Minibinder substitutions against a cyanobacterial L,D-transpeptidase domain

A phenylalanine on a strand of the target, an L,D-transpeptidase catalytic domain-containing protein from Cyanobacteriota, marks this site. Charged residues surround it, and a proline-rich loop runs nearby. An 80-residue minibinder meets this surface with two helices. Nothing here is measured: structures and binding outcomes alike come from computation.

Target: MSLLGGLLATPGAAEITAPSLGAFSEQAAPIPVKPPTSDLSKWPAAEQPVELVLRLNERKLFVFRGDTLETSFPVAVGKAGWETPTGTFEVSYMLENPGWTNPFTGELMAPGPENPLGERWIAFWTDGRNEIGFHGTPNHDSIGEAASHGCVRLYNEHIRELYELVTPGTLVTVLP

Starting binder: DEQQLKNLREWYADLEESRDGKGLRIRNFENLAKKVEGEDKEAVKFMIRKAKRKYREVEAMMRIYKGFIEDSERRIRAAQ

This is the structural model for those sequences.
């Protein structure tokens, strides 16, 4: 921030170089613009946006719509050393019946009942090389555990429900 | 100018409405917290904290725009 006005503070009496502090005349005050004031609380309840809160220690995903808790799901999350990232993110893209690439071998798996991603994919995080998202699973044994390499697993019936509730841009908050 | 002051006043009224809507959201989540238990209650408590932060952000914006209004009023008076 420019130093203000008080300082024509000069060594010696006249060593205010060029324009004074504040650069010449007082800079014009910022021109006010219309503030962002969107208030979605006035929308019908069913049209209010969904937001997601994932609590890692509880292995539970909460779905809020407007001012209500619409539903929650048990999930698997990242295991020690592969923690699901905390923070606030947005859903970036979504896929029905995804294919899967084994991240360790590079092998491709078509959609189907044995596909590790199950029936839906909802991406919300990337570091440019890796992606993390919500997905289904062919096997229910890990739900409720810290068992993945960062992704969030749901039962297929639950990922299908979640898929219908969210869109790209849906906020995802991940808490410990 | 006088048009800018009119705009500022309208925008301040919009901010007041936004603050009031966020206040209602806080009250609604507080009521929800009374109806739920365990992990659901903790998730709702997080939403209360977030809603209160958003409310305070609008209050801060309102203070800024109130200052703009007061500055504009002074300039208009000084020009008369």
């Amino acid at each position: 921030m420019s130093l203000l006005g008080g300082l024509l503070a000069t060594p010696g009496a006249a060593e205010i170089t060029a324009p004074s502090l504040g650069a010449f005349s007082e800079q014009a005050a910022p021109i006010p613009v219309k503030p962002p004031t969107s208030d979605l609380s006035k929308w019908p309840a069913a049209e209010q946006p969904v937001e997601l809160v994932l609590r890692l220690n509880e292995r539970k995903l909460f779905v809020f719509r407007g001012d209500t808790l619409e539903t929650s799901f048990p999930v698997a999350v990242g295991k020690a050393g592969w923690e699901t990232p905390t923070g606030t993110f947005e859903v970036s893209y979504m896929l029905e019946n995804p294919g899967w690439t084994n991240p360790f071998t590079g092998e491709l798996m078509a959609p189907g009942p044995e596909n590790p991603l199950g029936e839906r994919w909802i991406a919300f995080w990337t570091d440019g090389r890796n992606e993390i998202g919500f997905h289904g699973t062919p096997n229910h044994d890990s739900i409720g555990e810290a068992a993945s390499h960062g992704c969030v697993r749901l039962y297929n019936e639950h990922i299908r429900e979640l898929y219908e509730l969210v869109t790209p841009g849906t906020l995802v908050t991940v808490l410990p | 100018d006088e048009q800018q002051l009119k705009n500022l006043r309208e925008w301040y009224a919009d901010l007041e409405e936004s603050r009031d809507g966020k206040g209602l959201r806080i009250r609604n989540f507080e009521n929800l917290a009374k109806k739920v238990e365990g992990e659901d209650k903790e998730a709702v408590k997080f939403m209360i904290r977030k809603a209160k932060r958003k409310y305070r952000e609008v209050e801060a914006m309102m203070r800024i725009y109130k200052g703009f209004i007061e500055d504009s009023e002074r300039r208009i008076r000084a020009a008369q």

Each trial modifies the reference, meaning the best design so far, initially the starting binder.

Trial 1. With tyrosine in place of Asp40 and asparagine in place of Tyr65, both in helix 2, the variant is expected to bind far less tightly than the reference. Asp40 normally pairs with target Lys60, while Tyr65 lies on target Pro35 and hydrogen-bonds to the Val33 backbone. The variant cannot be placed reliably, perhaps because it gives up both a charge and a ring.

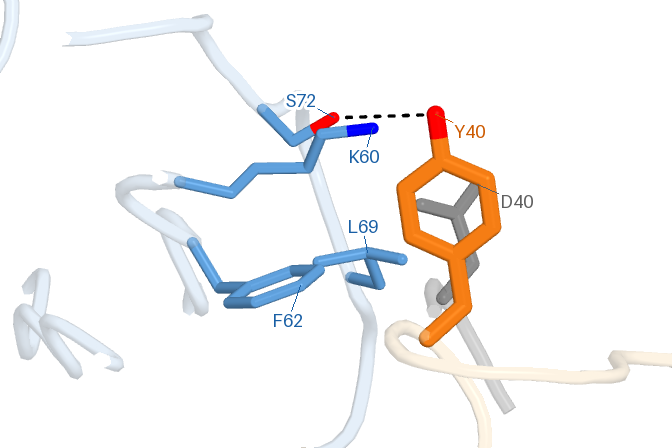
Tyrosine in place of Asp40 near target Lys60, Phe62 and Leu69, with the old side chain gray, the new one orange and target residues blue. These views use one predicted model apiece and draw its polar contacts as dashes; the description keeps to bonds found in a majority of the models.

Trial 2. The sequence containing threonine in place of Ala43 and phenylalanine in place of Val44 is predicted to bind more loosely. Both original helix 2 residues rest against target Phe64, and Ala43 also meets Phe62. Larger side chains may crowd these rings, though the variant's position is too uncertain to tell.

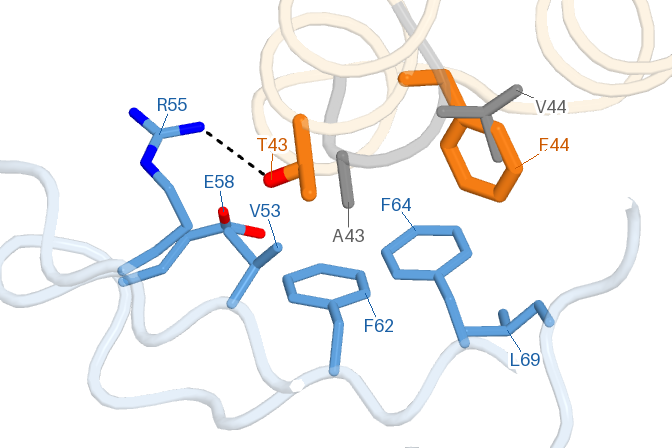
Threonine in place of Ala43 and phenylalanine in place of Val44, with target Phe62, Phe64 and Leu69.

Trial 3. Arginine in place of Phe29, with lysine in place of Tyr55, probably improves modelled binding. In helix 1, Phe29 lies against target Phe64 and Asp67. Arg29 leaves the ring, forms a salt bridge with Asp67 and hydrogen-bonds to the Gly66 backbone, plausibly suiting this acidic loop better. Binder Arg25 trades its links to target Glu51 and Gly66 for Gln48 and Ser41. Position 55 has no lasting contact either way. Both substitutions enter the reference.

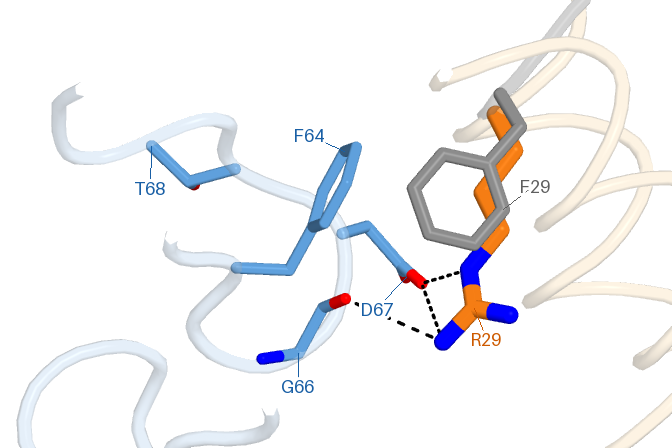
Arginine in place of Phe29 beside target Phe64, Gly66 and Asp67.

Trial 4. Carrying aspartate in place of Asn7 and glutamate in place of Lys54, the variant is predicted to bind more tightly than the reference. Neither position, in helices 1 and 2 respectively, holds a contact with the target before or after. The binder becomes more negative, but contacts do not explain the gain. Both are kept.

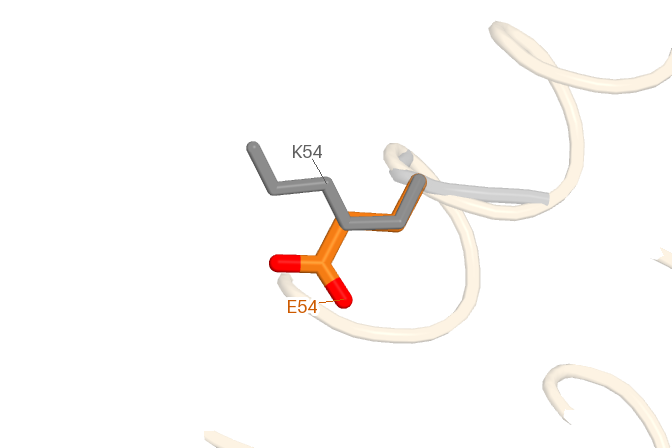
Glutamate in place of Lys54, with no target residue near enough to draw.

Trial 5. The sequence containing threonine in place of Ser18, arginine in place of Glu42 and valine in place of Ile48 is predicted to bind more tightly. Glu42, in helix 2, only grazes target Arg55, whereas Arg42 bridges to target Glu58. That pairing may outweigh two new like-charge approaches: Arg42 to Arg55, and binder Glu39 to Glu58. Position 18 shifts its faint contact from target Asp39 to Thr37, and position 48 stays off the interface. All three carry forward, their shares unresolved.

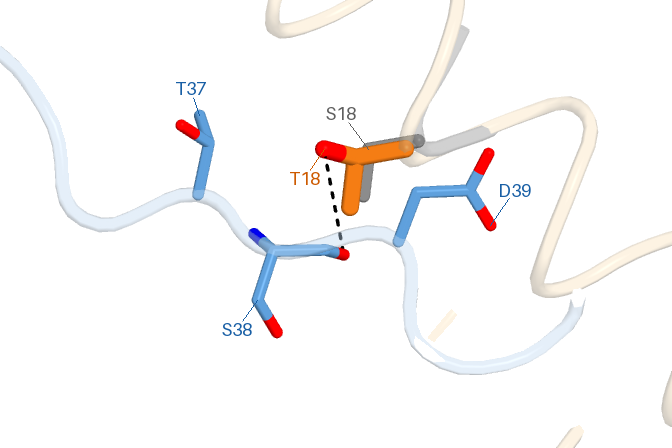
Threonine in place of Ser18 near target Thr37, Ser38 and Asp39.

Trial 6. Tyrosine in place of Leu32, with leucine in place of Ala43, probably impairs modelled binding severely. Leu32, in helix 1, meets target Thr68; Tyr32 adds Leu69 and a hydrogen bond to its backbone. Leu43 reaches beyond the two target phenylalanines to Val53 and Leu69. However, binder Arg29 swaps its salt bridge from target Asp67 to Glu51, and binder Phe46 loses target Val53. The added bulk seems to disturb its neighbours.

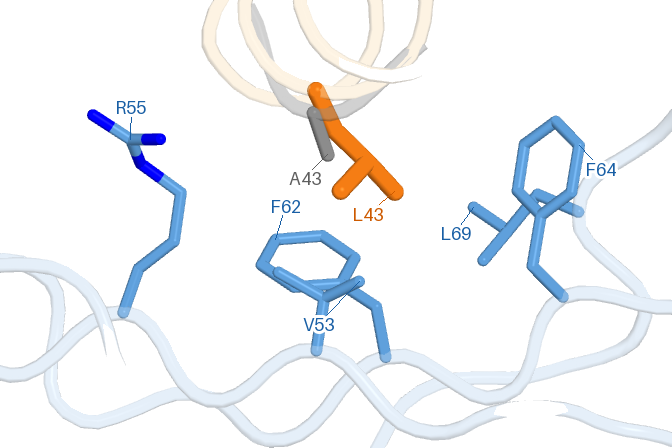
Leucine in place of Ala43 among target Val53, Phe62, Phe64 and Leu69.

Trial 7. With methionine in place of Leu32 and aspartate in place of Phe68, the variant is expected to bind much less tightly than the reference. Met32 contacts target Leu69 instead of Thr68. Phe68, in helix 2, covers target Pro32, which Asp68 scarcely reaches. A short, charged side chain is likely a poor partner for proline's nonpolar ring.

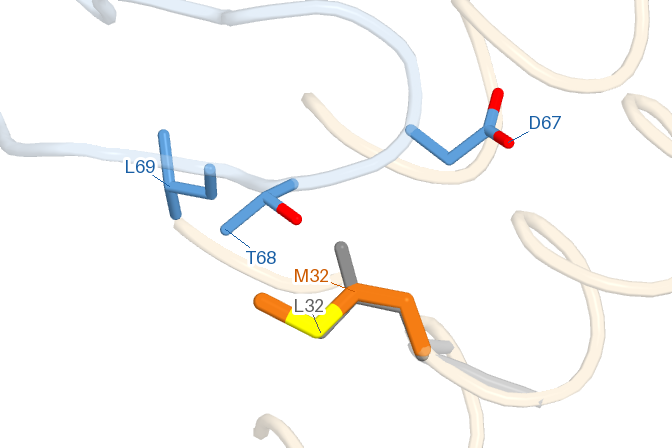
Methionine in place of Leu32 beside target Asp67, Thr68 and Leu69.

Trial 8. The sequence containing glutamate in place of Arg25 and leucine in place of Asn28 is predicted to bind far more loosely. From helix 1, Arg25 forms a salt bridge with target Asp67 and Asn28 hydrogen-bonds to it. No dependable arrangement emerges for the variant. Glutamate would be expected to repel that aspartate, and leucine's side chain cannot donate a hydrogen bond.

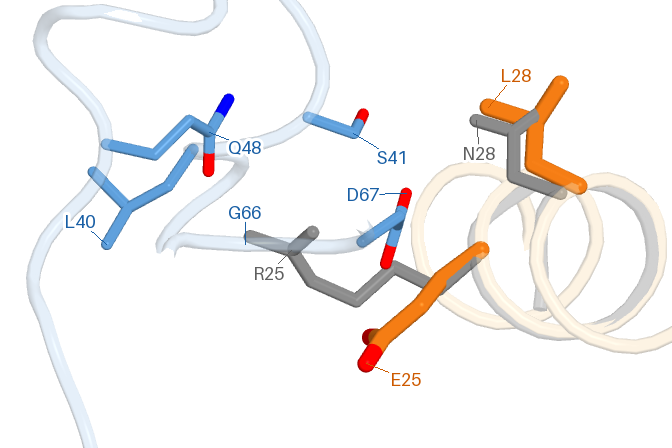
Glutamate in place of Arg25 and leucine in place of Asn28, overlaid on the earlier design's pose, near target Gln48, Gly66 and Asp67.

Trial 9. Isoleucine in place of Thr18, with arginine in place of Lys50, probably impairs modelled binding. Arg50 keeps the lysine's salt bridge to target Glu51 and adds a hydrogen bond to Thr173. Ile18 presses on target Thr37, which Thr18 only brushes, but binder Asp14 and Leu15 both lose that residue. The trade may be a poor one.

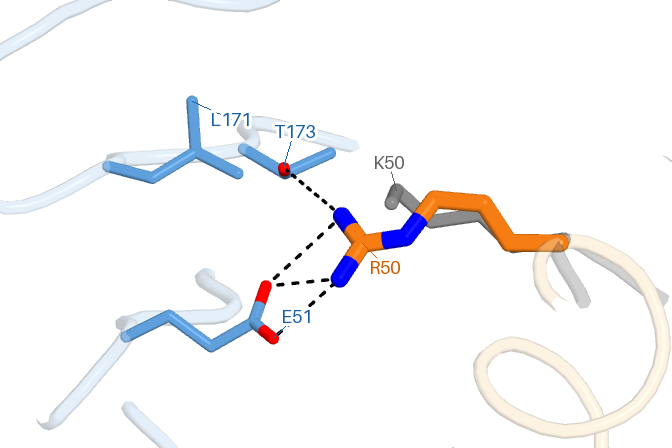
Arginine in place of Lys50 with target Glu51, Leu171 and Thr173.

Trial 10. Given lysine in place of Glu39 and proline in place of Met47, the variant is computed to bind far less tightly than the reference. Glu39 ordinarily pairs with target Lys60, and Met47 lies across target Glu51 and Phe64. The variant's placement is unresolved. Lysine would face a like charge and proline could distort helix 2, so either may be responsible.

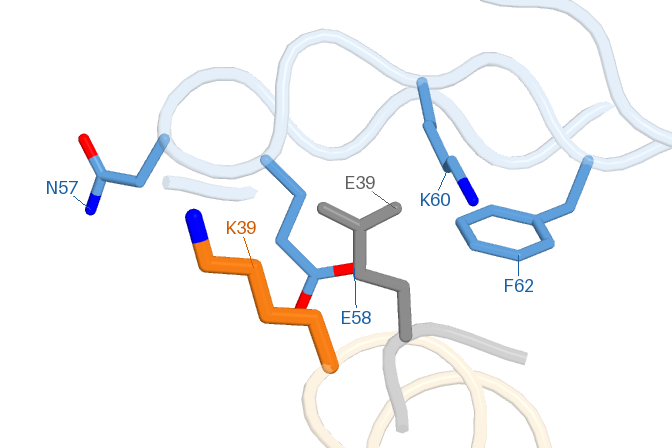
Lysine in place of Glu39 near target Glu58, Lys60 and Phe62.

Trial 11. The sequence containing lysine in place of Met47 and tyrosine in place of Phe68 is predicted to bind much more loosely. It has no trustworthy bound position. Lys47 might pair with target Glu51, but would put a charge where methionine covers Phe64. Tyr68 adds a hydroxyl to the ring that meets target Pro32. Both make nonpolar contacts more polar, a possible cause.

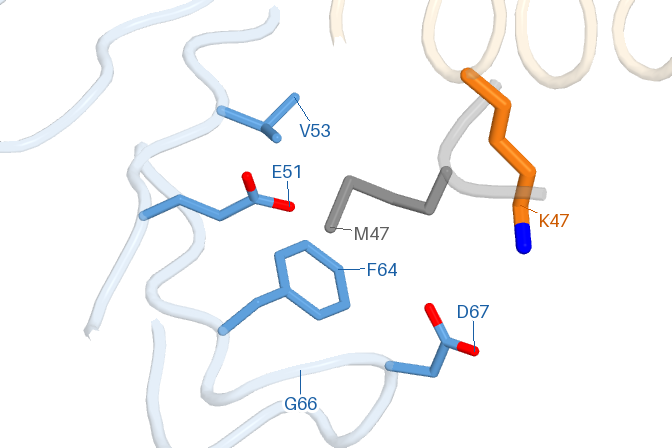
Lysine in place of Met47 with target Glu51, Val53 and Phe64.

Trial 12. Serine in place of Thr18, with phenylalanine in place of Arg29, probably impairs modelled binding. Both restore starting residues. Phe29 regains target Phe64 but forfeits the Asp67 salt bridge and Gly66 hydrogen bond, and binder Arg25 returns to target Glu51 and Gly66. Ser18 skims target Thr37 and Ser38, while binder Asp14 loses Thr37. This supports arginine at 29 without isolating it.

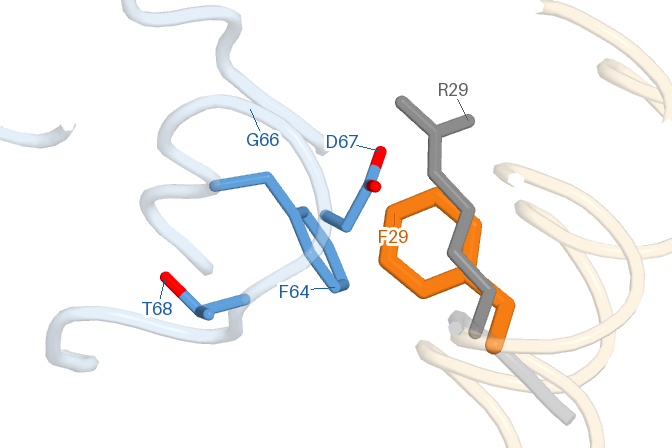
Phenylalanine in place of Arg29 beside target Phe64, Gly66 and Asp67.

Trial 13. With phenylalanine in place of Leu8, tyrosine in place of Leu15 and phenylalanine in place of Glu17, the variant is expected to bind far less tightly than the reference. Along helix 1, Phe8 retains target Pro32, and Tyr15 keeps Pro35 but loses Thr37. Phe17 gives up target Lys42 for a glancing contact with Asp39. Although binder Phe68 gains target Pro30, the three rings seem to fit this stretch poorly.

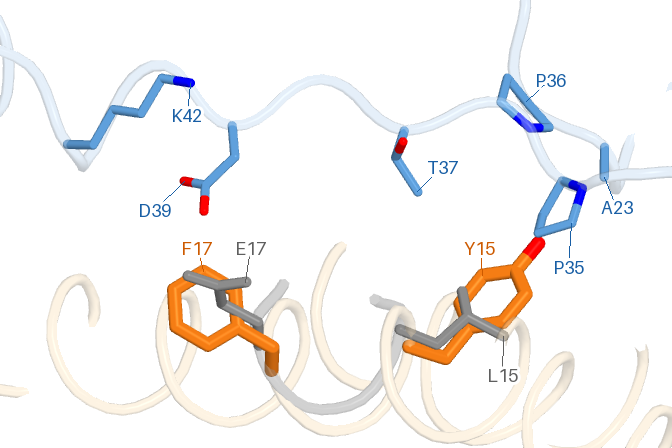
Tyrosine in place of Leu15 and phenylalanine in place of Glu17, with target Pro35, Thr37, Asp39 and Lys42.

Trial 14. The sequence containing alanine in place of Glu17 and phenylalanine in place of Leu32 is predicted to bind far more loosely. Ala17 loses target Lys42 and hardly reaches Asp39. Phe32 extends from target Thr68 to Leu69, while binder Arg25 no longer lies snugly against target Asp67. Every replacement at 32 reaches Leu69 and accompanies a large predicted loss, though none is tested alone.

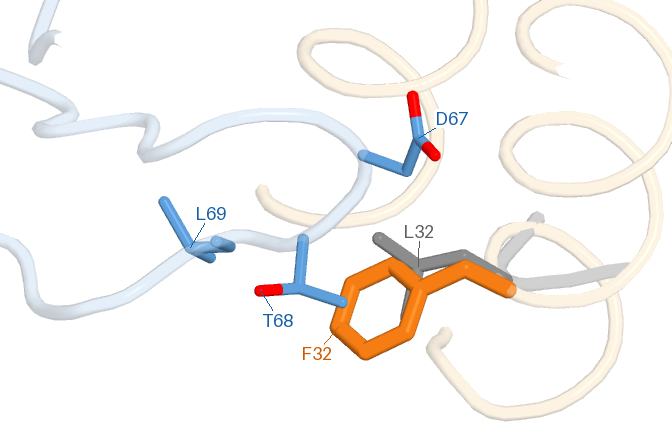
Phenylalanine in place of Leu32 beside target Asp67, Thr68 and Leu69.

Trial 15. Combining lysine in place of Arg29, glutamine in place of Glu39 and leucine in place of Lys50 probably impairs modelled binding greatly. The original residues form salt bridges with target Asp67, Lys60 and Glu51, respectively, and the variant cannot be positioned with confidence. Two charges vanish, and lysine offers fewer hydrogen-bond donors than arginine, which together may undo the interface.

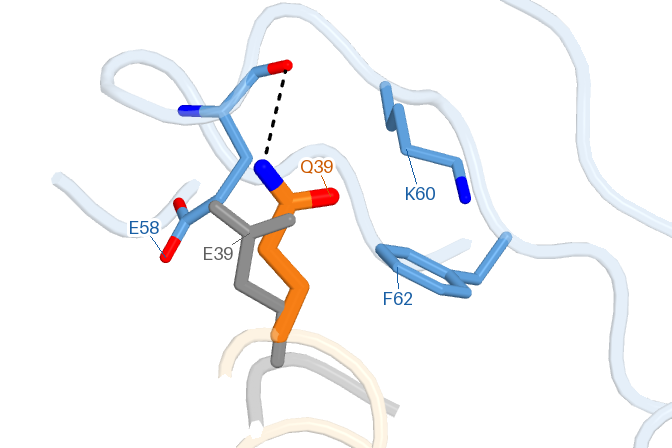
Glutamine in place of Glu39 near target Glu58, Lys60 and Phe62.

The best design is the reference from trial 5, carrying Asp7, Thr18, Arg29, Arg42, Val48, Glu54 and Lys55. Its modelled interface is confident, and it is predicted to bind far better than the start.

Final binder: DEQQLKDLREWYADLEETRDGKGLRIRNRENLAKKVEGEDKRAVKFMVRKAKREKREVEAMMRIYKGFIEDSERRIRAAQ

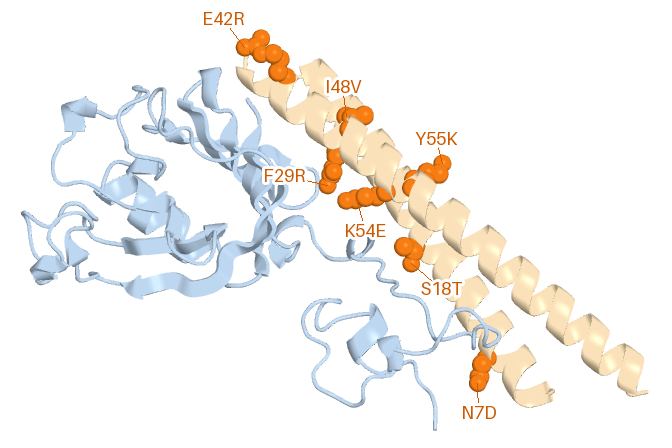
The whole final complex, target pale blue and binder pale orange, with side chains that differ from the start as orange spheres.

For this target, the predictions favor a close nonpolar fit bordered by matched charges, though substitutions are only ever judged in groups. Small Ala43 and Val44, with Met47, cover the target's Phe62 and Phe64 patch, and binder Phe46 lies alongside. Binder Leu8, Trp11, Leu15, Tyr65 and Phe68 supply nonpolar surface for the proline-rich loop. Target Asp67 suits arginines at 25 and 29 with Asn28, and target Lys60 suits acids at 39 and 40. Positive side chains at 42 and 50 answer target Glu58 and Glu51, while binder Glu17 meets target Lys42. The predictions discourage extra bulk at 32, 43 and 44, proline or charge at 47, added polarity at 68, and removing or reversing the paired charges.